Substitutions in a minibinder against a VOC domain-containing protein

The target is a VOC domain-containing protein, or possibly one domain of it: MNLNQVTLPVKDMSKAVDFYRLLGFRLIVDTPHYARFECPIGDATFSLSLEENCQNGAVIYFEHEALDKWVESLLQKNIVFEQLPTDQSYLWREAILYDPSGNKIKLYWAGENRLNPPWRVN

The starting binder: GRFKSEAERRRLMREMRRWMRLARRRGRLTGKLLKAMRASFYRQFRKGDPTMTPAEFDRLFNRTLRRLQ

Backbone model:
Amino acid sequence: MNLNQVTLPVKDMSKAVDFYRLLGFRLIVDTPHYARFECPIGDATFSLSLEENCQNGAVIYFEHEALDKWVESLLQKNIVFEQLPTDQSYLWREAILYDPSGNKIKLYWAGENRLNPPWRVN
Amino acid sequence: GRFKSEAERRRLMREMRRWMRLARRRGRLTGKLLKAMRASFYRQFRKGDPTMTPAEFDRLFNRTLRRLQ
Repeated sequence: MNLNQVTLPVKDMSKAVDFYRLLGFRLIVDTPHYARFECPIGDATFSLSLEENCQNGAVIYFEHEALDKWVESLLQKNIVFEQLPTDQSYLWREAILYDPSGNKIKLYWAGENRLNPPWRVN
Repeated sequence: GRFKSEAERRRLMREMRRWMRLARRRGRLTGKLLKAMRASFYRQFRKGDPTMTPAEFDRLFNRTLRRLQ
């Protein structure tokens, strides 16, 4: 099996689409109640589903090797961050922000520590 | 997630100085980037020390920024 798509609940499709386009994702399906984006790298997708009462339970992660430069460019576009890129004790570098519907997003880079941290089981 | 009080504080100080040096090298110690840095690092320091006030953090931040000049 392969995990290659997640769906995020959104309150306002137009604002959400504009937000994820600003992050650099490419819109490939565009409807009033559903949108799908492809990533610039790889074949994974994510989708937006219009929901009146959003339940924001999951945290979505987007990796980028040049994390700090990416976040700098987003700051110039007036994106607000809860946390700027910072090295974590678990050997990842992470930034945190929210989309217009309150979905929590982490932009990160972990290199080999994504799959092979020193505390990996098996 | 996890932090060790002393080790986490040292890590946060190193990251804060790293961002300050980057901003200075790019000539972008502007209000927008500085505001984002203050907000980000205040929130992170508060996680490690919930008793920290905004005024205490601002003094730490401003002192750290001055020392890099």

Every structure and effect described here is a computed prediction, and none comes from measurement.

Variant 1 is M37Y/R43K, in the binder's second helix. M37 rests on target L84, while R43 touches target E82 and hydrogen-bonds to its backbone. True or false: this variant would outperform the starting design, our first baseline.

Prediction: False, it would underperform badly. No reliable bound arrangement emerges. Tyrosine may be too bulky, or lysine may miss the backbone bond, but the two effects cannot be separated.

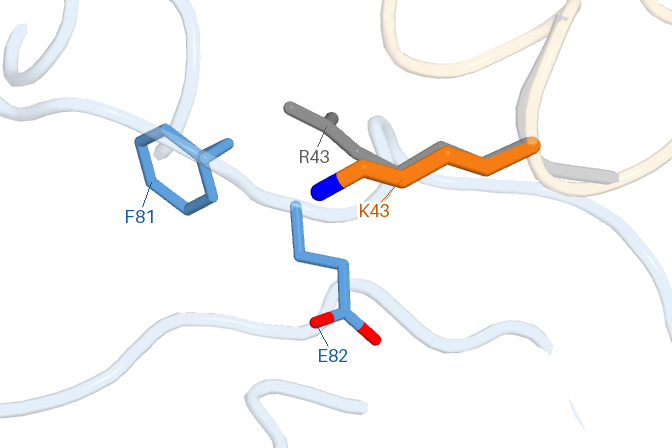
R43K on the baseline's pose, with the old side chain gray, the new one orange, and target F81 and E82 blue. These views use one predicted model apiece and draw its polar contacts as dashes; the text counts only contacts that most of the models share.

Variant 2 is S40N, in the second helix. S40 touches target Q83 and L84 and hydrogen-bonds to the L84 backbone. Is it true that S40N would impair recognition?

Prediction: True, recognition would be impaired. The binder cannot be placed with confidence. Asparagine can also form hydrogen bonds, but may be too large to sit this close to the target's backbone.

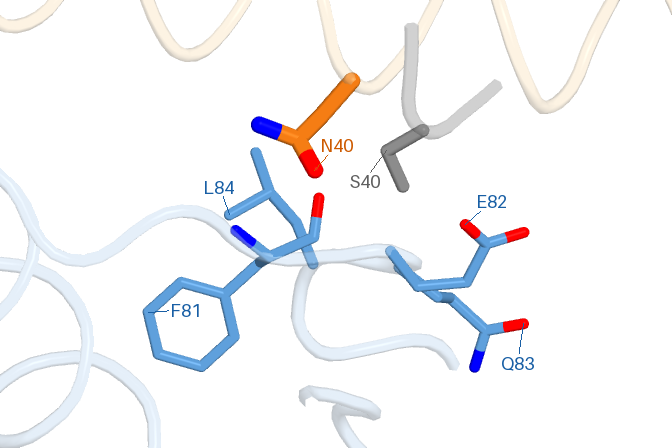
S40N beside target F81, E82, Q83 and L84.

Variant 3 is R26Y, replacing a first-helix arginine that forms a salt bridge with target E72. Is complex formation favoured or disfavoured?

Prediction: Disfavoured. The modelled complex is too uncertain to show new contacts. A neutral tyrosine cannot replace the charge pairing, which probably explains the loss.

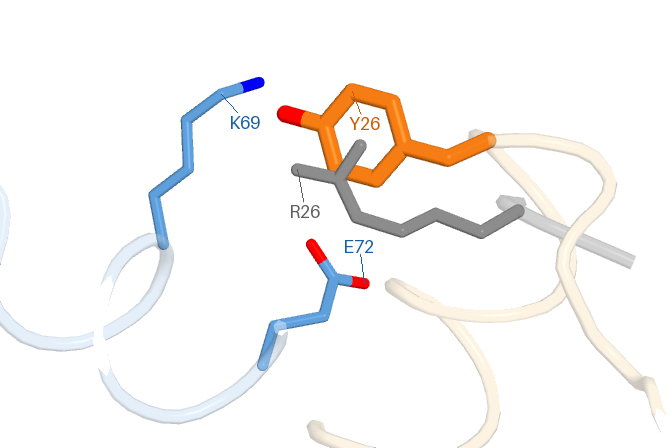
R26Y near target K69 and E72.

Variant 4 is Q44A. From the second helix, Q44 lies against target Q83 and T86 and hydrogen-bonds to the latter. Would ordering Q44A give a better binder?

Prediction: No, a much worse one is expected, with no well-defined placement. Alanine has neither the reach nor the amide of glutamine, and both may help position the helix.

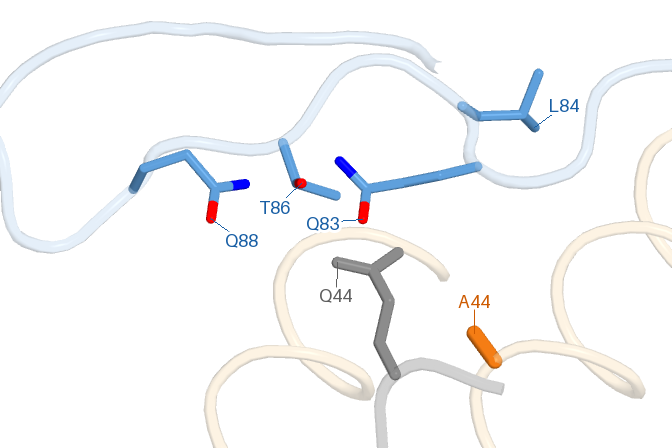
Q44A with target Q83, L84, T86 and Q88.

Variant 5 is R11L/W19D, in the first helix. R11 touches target D87 and hydrogen-bonds to its backbone. W19 contacts target D68, L84 and P85, with a hydrogen bond to the P85 backbone. Should this be considered a gain-of-binding variant?

Prediction: No, predicted binding falls sharply, and no dependable pose remains. Aspartate removes a broad aromatic surface and brings negative charge near target D68. That is a plausible cause, though R11L may contribute.

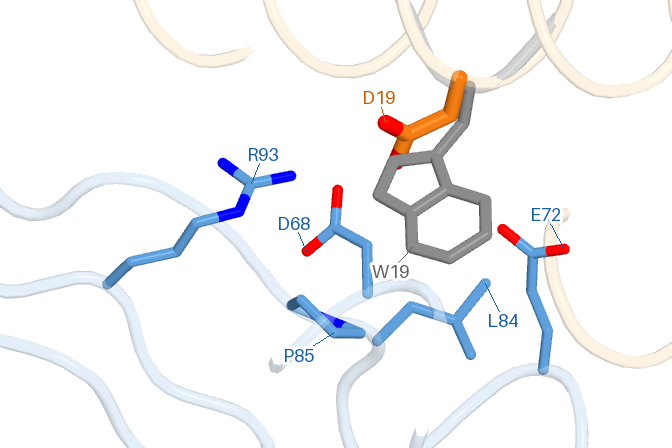
W19D on the baseline's pose, among target D68, E72, L84, P85 and R93.

Variant 6 is F41L, at a second-helix position that only grazes target T86. True or false: F41L would cost the binder some binding.

Prediction: False, it is expected to gain binding, and F41L joins the baseline. L41 meets target L84 and the binder shifts. W19 picks up target V71 and L75, and binder A36 also reaches L75. R11 loses its bond to target D87, while binder E15 leaves target T86 and the like-charged D87. The smaller side chain may let both helices settle onto the nonpolar patch.

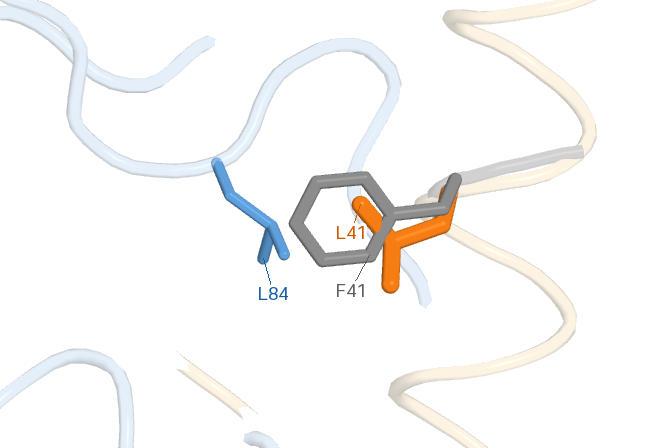
F41L beside target L84, with the old binder laid onto the new pose.

Variant 7 is R11F/L41M. R11 now just brushes target T86, and L41 sits against target L84. True or false: this pair would outperform the baseline.

Prediction: False, it would fall far short. F11 contacts target T86 and M41 retains target L84. W19 gains a hydrogen bond to the target's P85 backbone, and A36 loses target N78. These modest changes do not explain so large a drop.

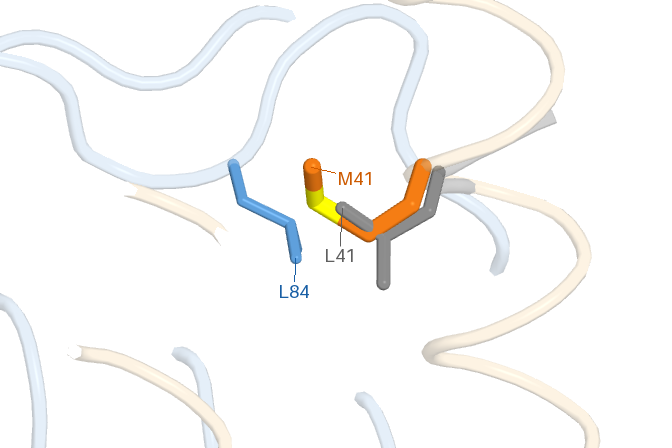
L41M next to target L84.

Variant 8 is S40A. In the current pose, S40 touches target F81 and L84 and hydrogen-bonds to the F81 backbone. The claim is that S40A would impair recognition. True?

Prediction: True, recognition would suffer. A40 touches both residues but lacks the hydrogen bond. E15 returns to target T86 and D87, A36 loses target N78, and binder A39 and R43 lose target V80. Together with S40N, this suggests that both small size and the hydroxyl matter.

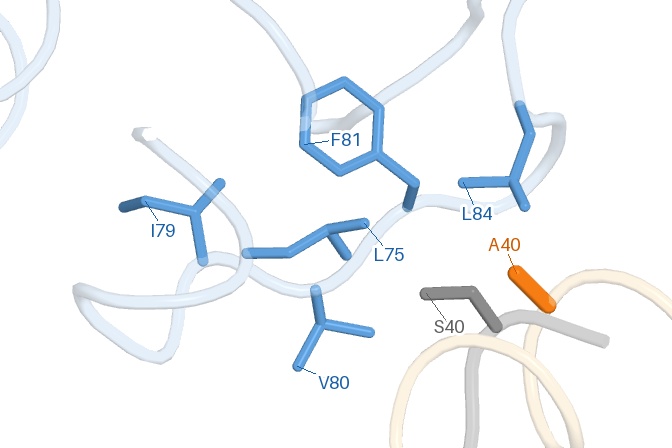
S40A among target L75, I79, V80, F81 and L84.

Variant 9 is E15L/L41Y. E15, in the first helix, makes only glancing contact with target P85 and R93, while L41 leans on target L84. Does this pair favour or disfavour complex formation?

Prediction: Formation is strongly disfavoured, with no trustworthy pose. Tyrosine restores an aromatic ring where leucine did better than phenylalanine, so crowding is plausible, but E15L could share the blame.

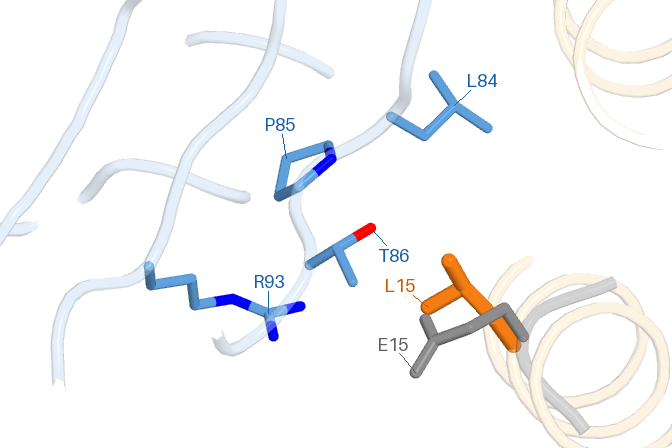
E15L on the baseline's pose, near target L84, P85, T86 and R93.

Variant 10 is R26Y again, now on the baseline carrying F41L. Here R26 lies against target E72 and forms a salt bridge with it. Would ordering this variant give a better binder?

Prediction: No, the computed result is a worse binder. Y26 contacts target K69 instead. Tyrosine loses in both backgrounds, which supports a role for the charge pair with E72.

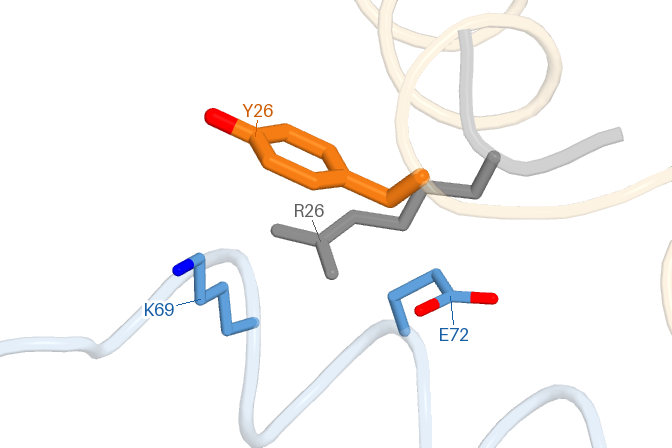
R26Y near target K69 and E72, with the old binder laid onto the new pose.

Variant 11 is R28M/R43V. R28, in the loop between the helices, touches target Q76, and R43 touches target V80. Does this count as a gain-of-binding variant?

Prediction: No, it is modelled to lose binding. M28 keeps target Q76, V43 contacts target E82 instead of V80, and A36 loses target N78. Removing two positive charges may weaken attraction to this acidic surface, though neither substitution is tested alone.

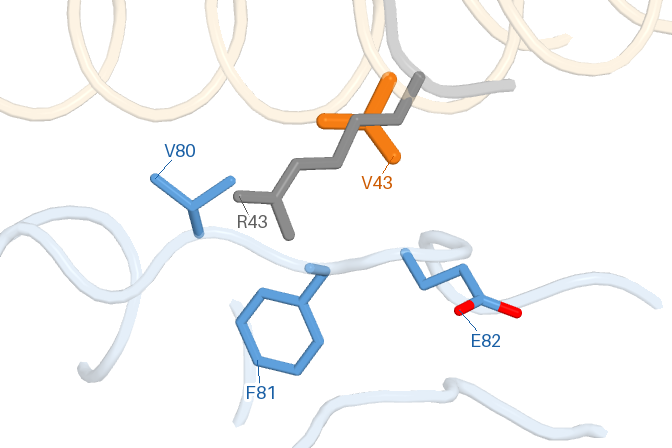
R43V beside target V80, F81 and E82.

Variant 12 is S40L, replacing the serine that touches target F81 and L84 and bonds to the F81 backbone. True or false: S40L would cost some binding.

Prediction: True, much of the predicted binding is lost, and the binder finds no convincing placement. Leucine adds bulk and removes the hydroxyl, consistent with a tight site that also disfavours asparagine and alanine.

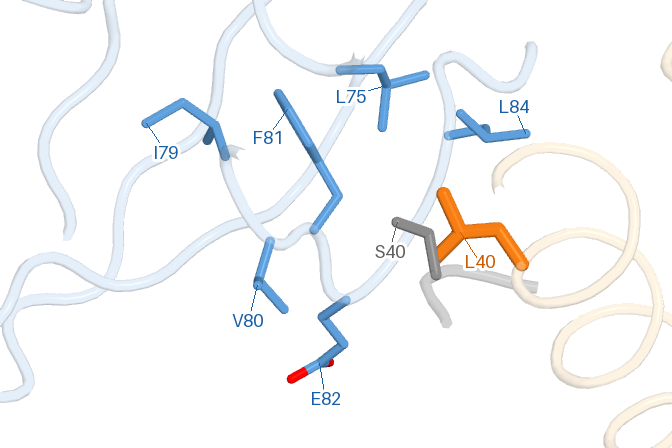
S40L among target L75, I79, V80, F81, E82 and L84.

Variant 13 is Q44L. Q44 now touches target Q83 and hydrogen-bonds to the target's L84 backbone. True or false: Q44L would outperform the baseline.

Prediction: False, it would underperform by a wide margin, leaving the pose uncertain. Leucine keeps much of the bulk that alanine lacks, yet both fare badly, which points to the amide's hydrogen bonding.

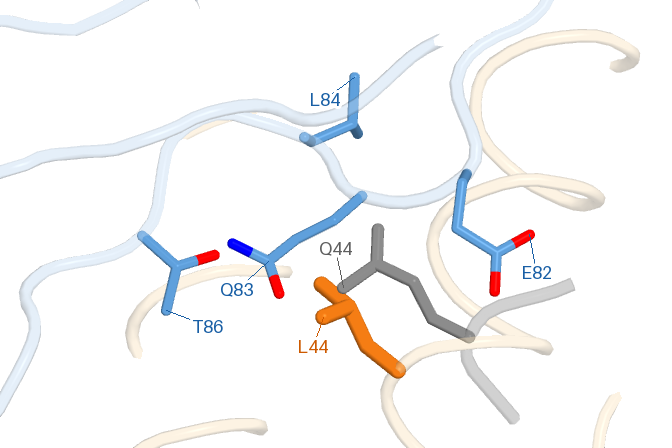
Q44L with target E82, Q83, L84 and T86.

Variant 14 is K32V/L33F, near the start of the second helix. K32 contacts target Q76, and L33 contacts target L75 and Q76. Is it true that this pair would impair recognition?

Prediction: Not true, recognition would improve, and both substitutions enter the baseline. V32 touches target N78, while F33 spans target E72, L75 and Q76. The ring's wider coverage may outweigh two losses, W19's contact with target D68 and binder K47's salt bridge with target E82. Valine could also be responsible.

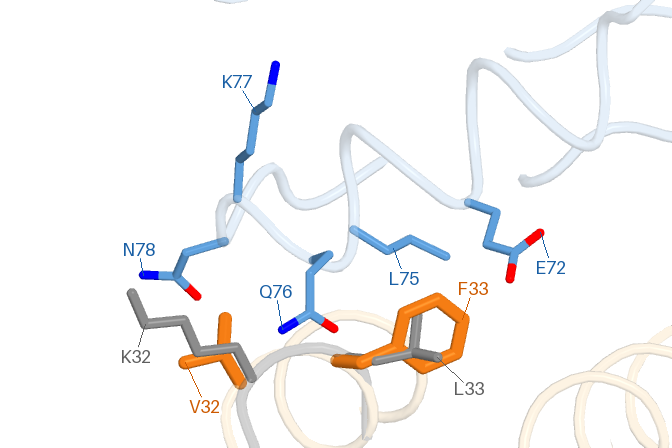
K32V/L33F against target E72, L75, Q76, K77 and N78.

Variant 15 is M37G/A39Q, in the second helix. M37 scarcely reaches target L75 and L84, and A39 rests on target V80. Is complex formation favoured or disfavoured?

Prediction: Disfavoured. Both positions keep similar contacts, and K47 regains its salt bridge. However, binder R18 loses its salt bridge with target D68, and W19 loses target V71 and E72. Glycine may loosen the helix and its support for the neighbouring one, although an effect of A39Q cannot be excluded.

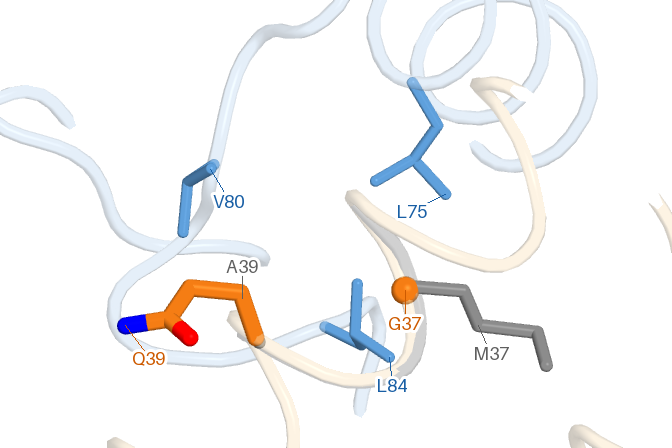
M37G/A39Q with target L75, V80 and L84.

Variant 16 is R18Q/V32W. R18, in the first helix, pairs with target D68 but lies near the like-charged target R93. V32 touches target N78. Would ordering this pair give a better binder?

Prediction: No, a worse one is expected. Q18 makes no lasting target contact, and W32 still touches only N78. The variant probably gives up a useful salt bridge without compensation from the larger ring.

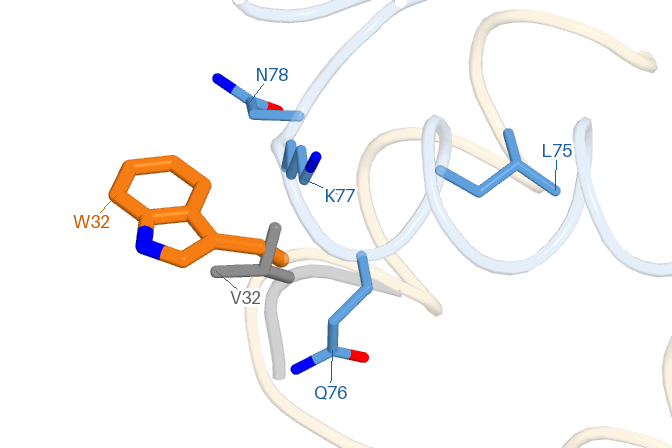
V32W near target L75, Q76, K77 and N78.

Variant 17 is L22R/M37L. L22, in the first helix, lies against target E72, while M37 skims target L75 and L84. Should this be considered a gain-of-binding variant?

Prediction: Yes, it gains computed binding, and both substitutions are carried forward. R22 touches target D68 and forms a salt bridge with E72, while L37 remains marginal. W19 recovers target D68, and K47 again pairs with target E82. Arginine plausibly suits these acidic neighbours better than leucine, but M37L may also help.

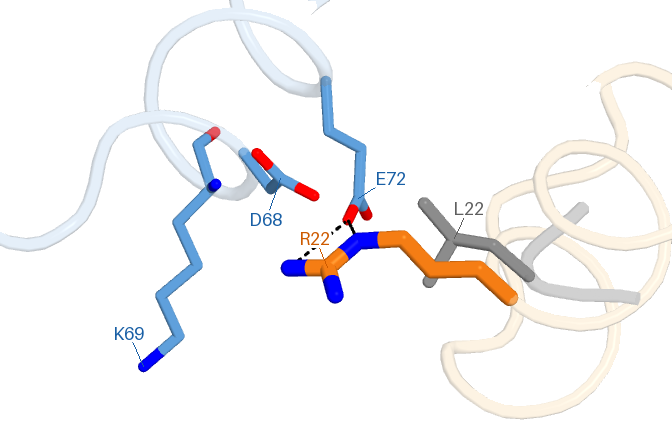
L22R beside target D68, K69 and E72.

Variant 18 is K35R, at a second-helix position in faint contact with target N78. True or false: K35R would cost some binding.

Prediction: False, predicted binding stays about the same, and the baseline is unchanged. R35 holds no persistent target contact, so exchanging positive side chains here probably matters little.

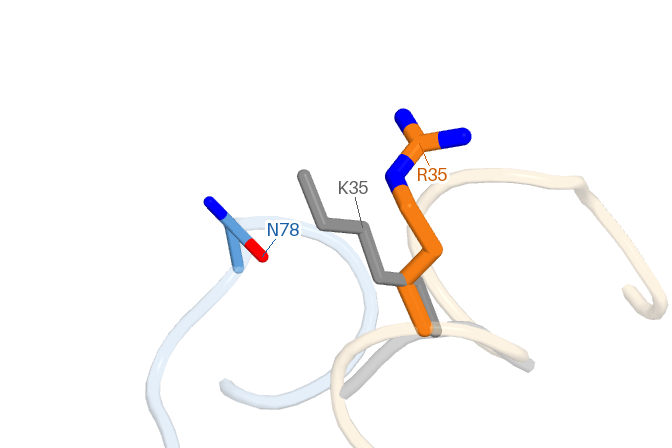
K35R near target N78.

The best design carries L22R/K32V/L33F/M37L/F41L and is predicted to bind far better than the start, with a confidently modelled interface: GRFKSEAERRRLMREMRRWMRRARRRGRLTGVFLKALRASLYRQFRKGDPTMTPAEFDRLFNRTLRRLQ

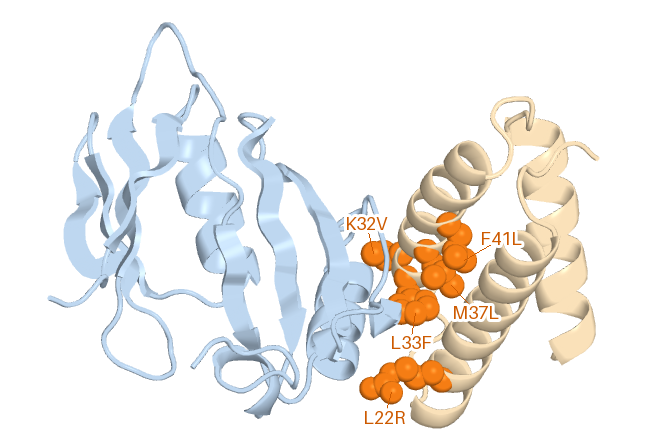
The whole final complex, with the target pale blue, the binder pale orange and the substituted side chains as orange spheres.

The predictions favour a binder that covers the target's nonpolar patch around V71, L75 and L84. W19 sits at its centre, with leucine preferred to phenylalanine at binder position 41. V32 and F33, beneficial as a pair, cover the target helix and adjoining N78, while the small A36 and A39 lie close against the target. Along the target's backbone, the preference is for hydrogen-bonding side chains: a small serine at 40 for F81, and a longer glutamine at 44 for L84.

Around this centre, the predictions favour positive charge, with binder R18, R22, R26 and R28 facing target D68 and E72, and binder R43 and K47 facing target E82. Single substitutions argue against enlarging S40 or removing its hydroxyl, making position 44 nonpolar, or placing tyrosine at 26. Paired substitutions argue more tentatively against aspartate at 19, glycine or tyrosine at 37, methionine or tyrosine at 41, and neutral replacements for the arginines at 18, 28 and 43.